Substitutions in a nanobody designed against a bacterial phosphatidylethanolamine-binding protein

The target is a bacterial phosphatidylethanolamine-binding protein. The site considered here is made almost entirely of loops, and the binder is a 124-residue nanobody (VHH).

Target sequence: MEAMKISSPAFAHNQQIPSRYTCDGDDINPPLHIENIPAGTKSLALIVEDPDAPSGLWVHWLLWNIAPHQAEIGENSSPKEAMAGRNDFRRTAYGGPCPPSGSHRYIFRLFALDRLLPLAGGSSKQQLEAAMEGHVLGSAQLIGLYSRQ

Starting nanobody sequence: QVQLQESGGGLVQAGGSLRLSCAASGRTWTIRYVGWFRQAPGKEREFVAAIRLAKGSTYDADSVKGRFAISRDNAKNTVYLQMNSLKPEDTAVYYCAAHLGIENPRILEEYDYWGQGTQVTVSS

The site includes an acidic stretch (C23, D24, G25, D26 and D27) and a phenylalanine followed by two arginines (F89, R90 and R91). W58 lies in a strand, and loop residues P54, S55, G95, G96, C98, P100 and R148 complete the surface. Numbering is sequential along each chain and follows no antibody scheme.

All structures and outcomes described here are computed predictions, and none has been measured. Each mutant is made from the best design so far and compared with it. The first reference is the starting design, which cannot be placed on the target with confidence.

Mutant 1. L100K, in the binder's CDR3, is predicted to be damaging. It exchanges a branched hydrophobic side chain for a flexible, positively charged one. Neither version has a reliable position on the target, so contacts cannot explain the result, and the leucine stays.

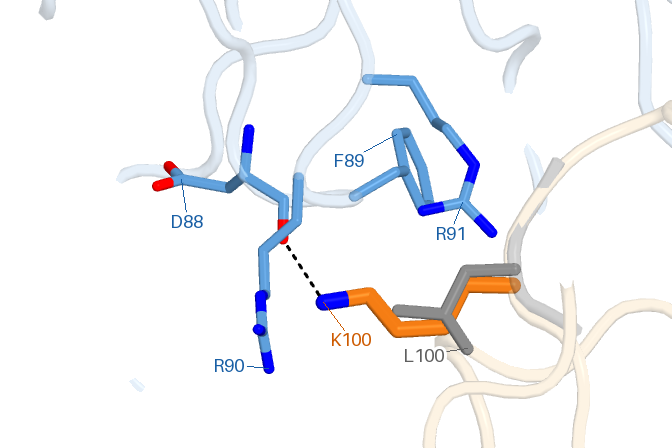
The binder substitution L100K is shown with target D88, F89, R90 and R91, with the old side chain in gray, the new one in orange and target residues in blue. Each close-up shows one of several predicted models, with close polar atoms joined by dashes; the discussion ignores those that don't recur across predictions.

Mutant 2. G101D, at the next CDR3 position, also has a damaging predicted effect. Aspartate adds a negative charge and allows fewer backbone conformations than glycine, but without a dependable model of either complex, the cause remains open. The starting design is kept.

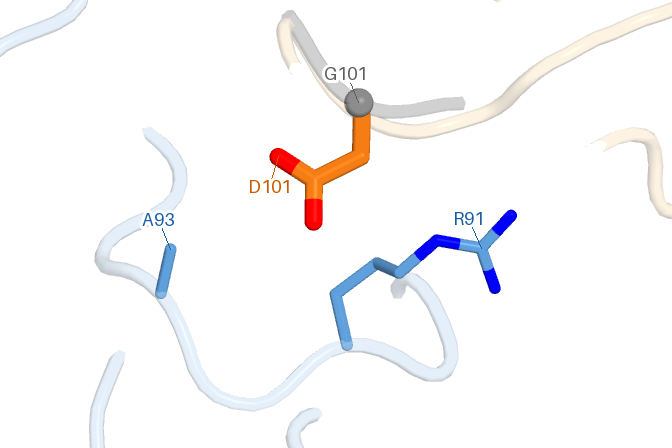
The binder substitution G101D is shown with target R91 and A93.

Mutant 3. For Y113V, at the end of CDR3, the prediction is that the change is damaging. A large aromatic side chain becomes a small, β-branched one. The binder's placement is uncertain before and after, so no particular interaction can be blamed, and the tyrosine remains.

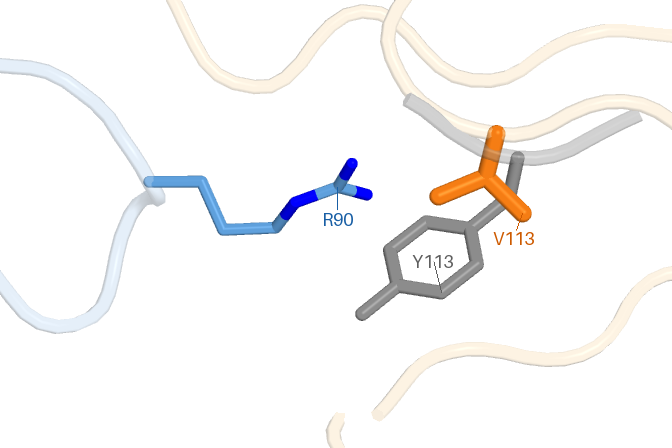
The binder substitution Y113V is shown with target R90.

Mutant 4. R27H, in CDR1, is predicted to be advantageous. The nanobody now takes up a well-defined position, with H27 resting against target S55 and W58. A compact, largely neutral ring may suit this serine and tryptophan surface better than a long, charged arginine, although there are no reliable arginine contacts for comparison. This mutant becomes the best design so far.

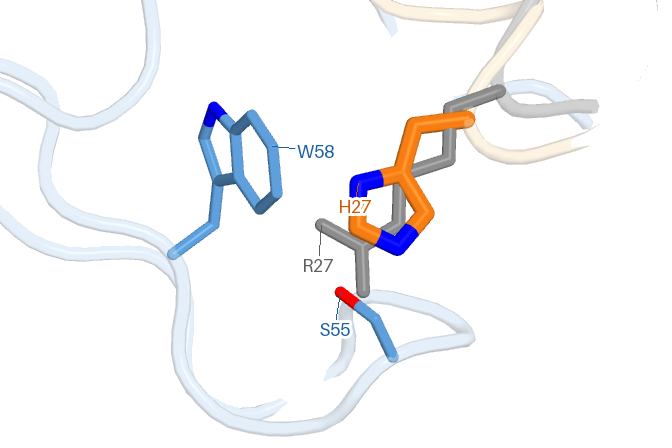
The binder substitution R27H is shown with target S55 and W58.

Mutant 5. The CDR3 substitution D112E is predicted to be tolerated, with essentially no change. Either acid forms a salt bridge with target R91. Elsewhere, binder E110 gains a salt bridge to that arginine while binder H99 loses its hydrogen bond to it. The longer side chain thus preserves the charge pairing, and the neighbouring gain and loss may offset each other. D112 is retained.

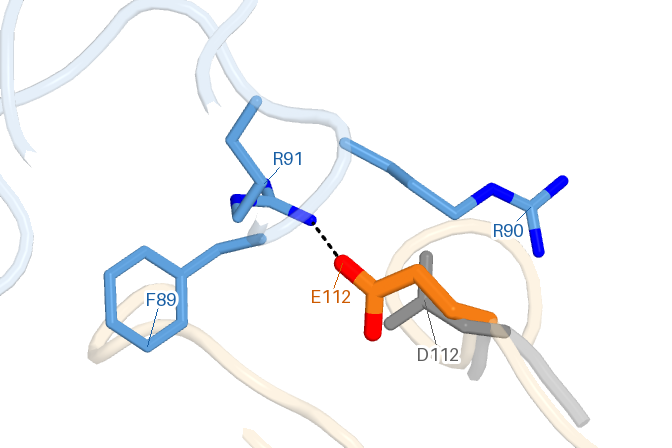
The binder substitution D112E is shown with target F89, R90 and R91.

Mutant 6. Y113R, in CDR3, is predicted to be damaging. In the best design so far, the tyrosine lies against target R90, whereas the arginine mutant has no reliable placement. Loss of the aromatic contact is a plausible cause, perhaps compounded by setting one positive charge beside another. The substitution is discarded.

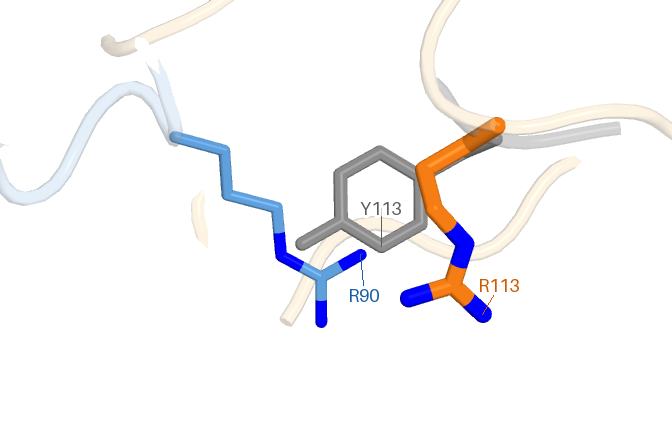
The binder substitution Y113R is shown with target R90.

Mutant 7. A strongly damaging effect is predicted for R52V, in CDR2. Binder R52 forms hydrogen bonds to the backbone of target C23 and G25, and with valine the complex is no longer well defined. Valine is short and has no side-chain donor, so it probably leaves this target loop without an important anchor. R52 stays.

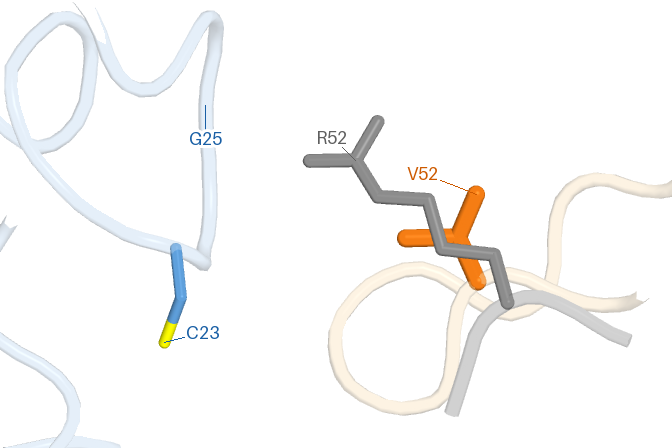
The binder substitution R52V is shown with target C23 and G25.

Mutant 8. K55L, also in CDR2, is predicted to be advantageous. The lysine sits against target G25, while the leucine only grazes D24 and G25. Although it is beside an acidic loop, the lysine makes no salt bridge, so its charge may be dispensable. The lighter contact does not itself explain the gain. L55 is carried forward with H27.

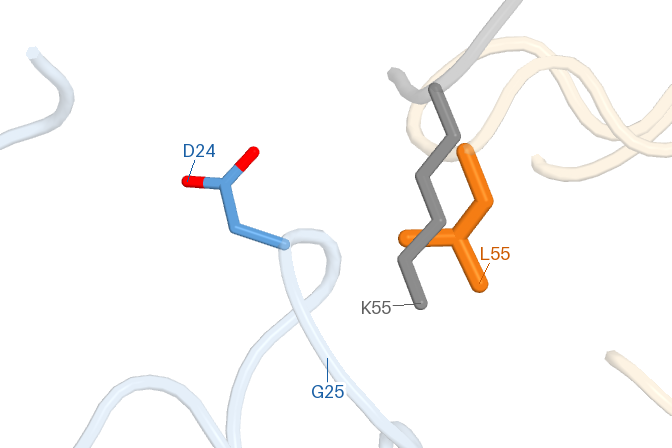
The binder substitution K55L is shown with target D24 and G25.

Mutant 9. R52Q, in CDR2, is predicted to be severely damaging. The arginine's hydrogen bonds to the backbone of target C23 and G25 give way to an uncertain binding arrangement. Glutamine can donate hydrogen bonds, but it is shorter and uncharged. Together with the valine result, this suggests that the position depends on arginine's reach or its charged guanidinium group, and R52 is again kept.

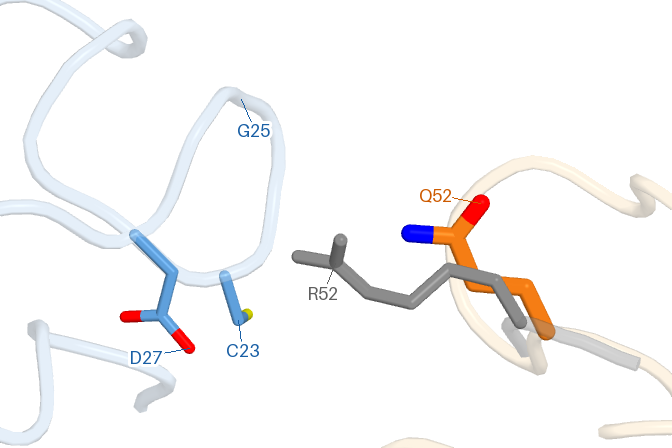
The binder substitution R52Q is shown with target C23, G25 and D27.

Mutant 10. T30S, in CDR1, is predicted to be highly advantageous. Serine lies against target W58 and F89 just as threonine does, and the new contacts appear elsewhere: binder W29 meets target W58, binder A54 meets target C23, and binder Y113 meets target R90. Removing a methyl group beside two aromatic rings may let the nanobody settle more closely, with effects on all three CDRs. S30 joins the best design so far.

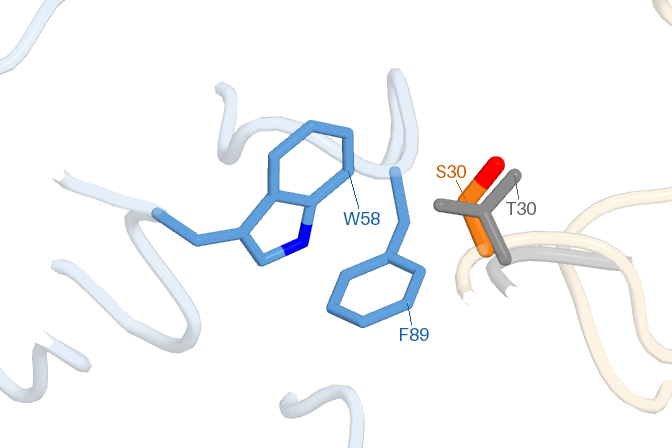
The binder substitution T30S is shown with target W58 and F89.

Mutant 11. At the adjacent CDR1 position, W29R has a strongly damaging predicted effect. The tryptophan is in contact with target P54, S55, W58 and P100, and the mutant cannot be positioned with confidence. Proline and tryptophan rings offer a largely nonpolar surface that suits a broad indole, and a flexible, charged arginine is probably a poor replacement. W29 is retained.

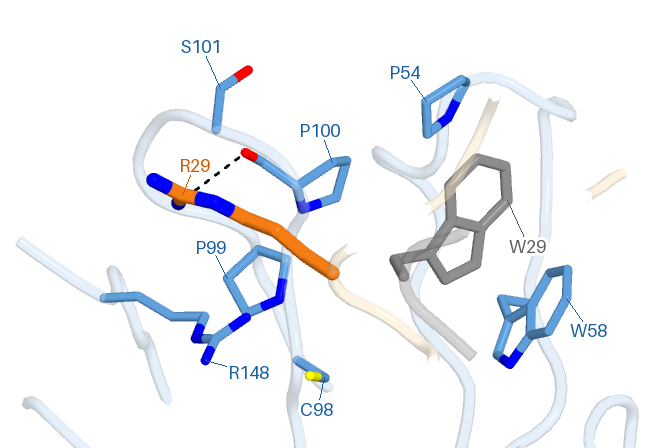
The binder substitution W29R is shown with target residues including P54, W58, C98 and P100.

Mutant 12. A54G in CDR2, combined with N104D and Y113E in CDR3, is predicted to be advantageous. Binder E113 keeps the tyrosine's contact with target R90 and adds a salt bridge to it. Where A54 rests on target C23, G54 only brushes C23, D24 and R148, and position 104 has no persistent target contact in either form. Elsewhere, binder L100 gains contact with target R90, binder L55 shifts from target D24 onto G25, and binder R52 loses its hydrogen bond to the target C23 backbone. The new charge pair is a plausible contributor and fits the Y113R result, but no substitution is tested alone, so none can take the credit. All three are carried forward.

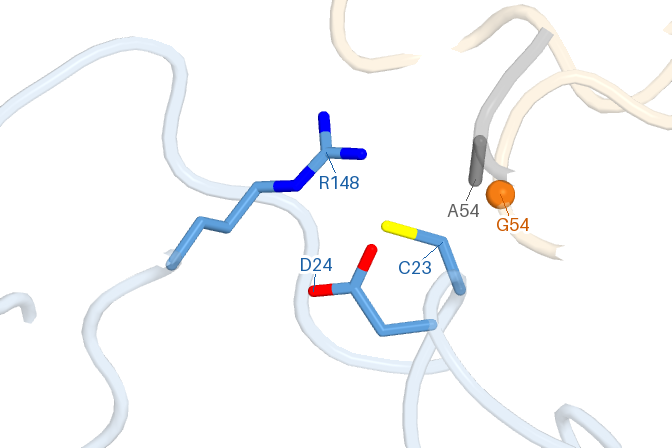
The binder substitution A54G is shown with target C23, D24 and R148.

Mutant 13. Together, L55T in CDR2 and I102M and D112Q in CDR3 are predicted to be damaging. At position 112, the salt bridge to target R91 is replaced by a hydrogen bond to the backbone of target F89. T55 makes only a glancing contact with target D24 in place of leucine's contact with G25, while M102 meets target D27 as isoleucine does. The binder also loses the H99 hydrogen bond to target R91, the L100 contact with target R90 and the H27 contact with target S55. Neutralizing a partner of R91 may be costly, given that D112E is tolerated, but the three effects cannot be separated. None of these substitutions is kept.

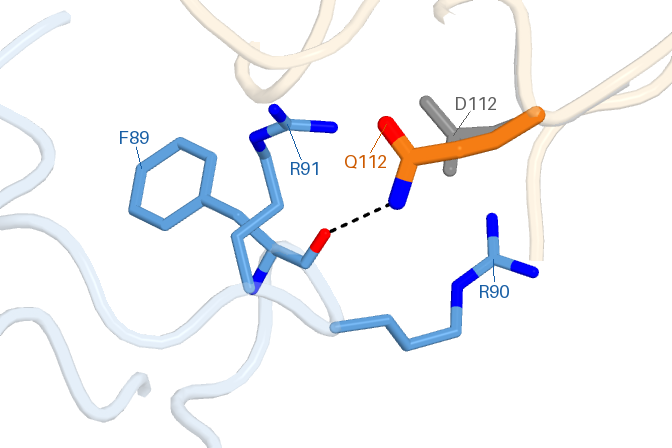
The binder substitution D112Q is shown with target F89, R90 and R91.

Mutant 14. R32L, in CDR1, is predicted to be severely damaging. The arginine lies against target C23, D27 and F89, forms a salt bridge with D27 and donates a hydrogen bond to the G96 backbone. With leucine, no dependable complex emerges. Leucine offers nonpolar bulk but can make neither polar interaction, which probably accounts for the loss. R32 stays.

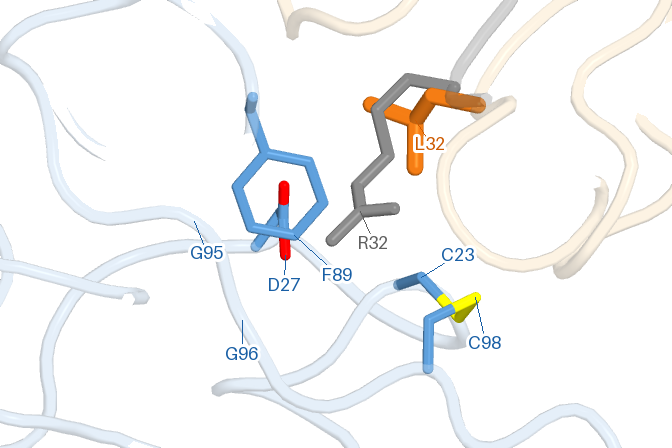
The binder substitution R32L is shown with target residues including C23, D27, F89 and G96.

Mutant 15. A damaging effect is predicted for G54P, in CDR2. Proline sits against target C23 and R148, which glycine only skims, and binder L55 gains contact with target D24. These fuller contacts do not explain the outcome. Proline restricts the backbone and removes its amide hydrogen, so it may strain a loop that accommodates alanine or glycine. G54 is retained.

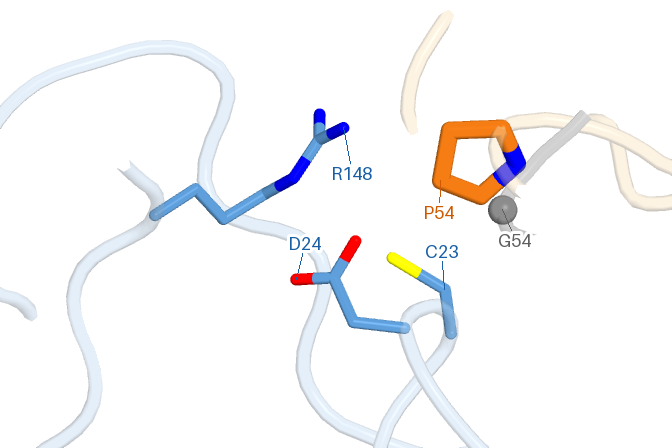
The binder substitution G54P is shown with target C23, D24 and R148.

Mutant 16. L55F, in CDR2, is predicted to be damaging. Both side chains rest on target G25, so the contacts give no clear reason. The larger, more rigid ring finds no additional partner and may fit this loop less comfortably than leucine, which is kept.

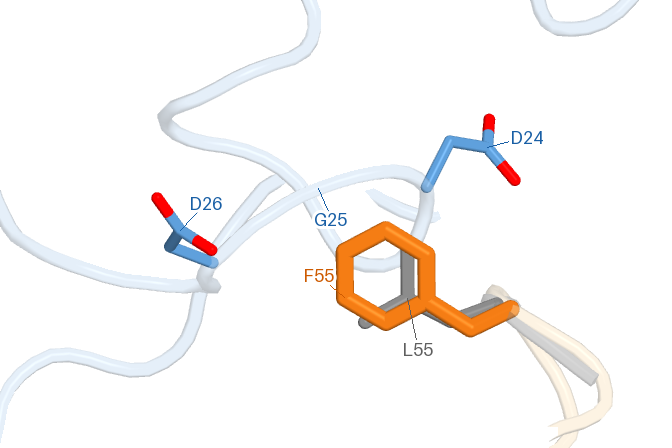
The binder substitution L55F is shown with target D24, G25 and D26.

The best design overall is mutant 12, which carries R27H, T30S, A54G, K55L, N104D and Y113E. Its interface is modelled with confidence, and the combined changes are predicted to be highly advantageous relative to the starting design.

Final nanobody sequence: QVQLQESGGGLVQAGGSLRLSCAASGHTWSIRYVGWFRQAPGKEREFVAAIRLGLGSTYDADSVKGRFAISRDNAKNTVYLQMNSLKPEDTAVYYCAAHLGIEDPRILEEYDEWGQGTQVTVSS

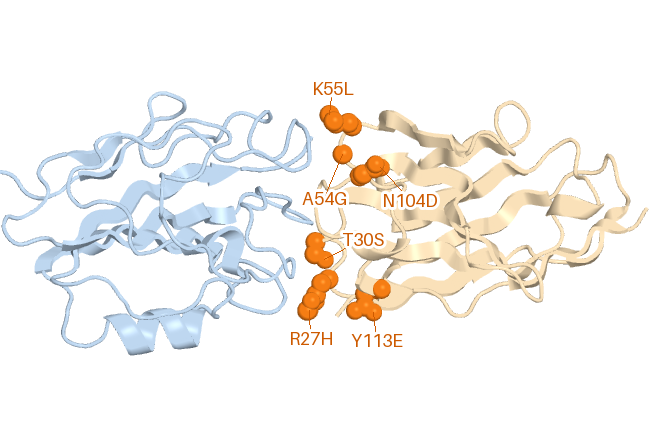
The whole final complex is shown with the target in pale blue, the binder in pale orange and the side chains that differ from the start as orange spheres.

Against this target, the predictions favor a binder that covers three chemically distinct patches. Around target W58, they favor rings in CDR1: histidine at binder position 27 and tryptophan at 29, the latter also covering target P54 and P100. Beside them, a small serine at 30 suits target W58 and F89 much better than threonine does.

At the acidic loop, the predictions favor arginines at binder positions 32 and 52. The first pairs with target D27 and reaches the G96 backbone, and the second bonds to the G25 backbone. Binder L55 and I102 add nonpolar contacts with this loop. At target R90 and R91, the preferred binder charge is reversed: E103 and D112 pair with R91, and E113 with R90. Binder H99 and the E110 backbone add hydrogen bonds to R91, and binder L100 covers target F89 and R90. Either acid serves at 112, while the support for E113, G54 and D104 comes only from their combination.

The predictions argue most strongly against replacing binder W29, R32 or R52. They also disfavor arginine at 113, proline at 54 and phenylalanine at 55, and, less directly, loss of the negative charge at 112.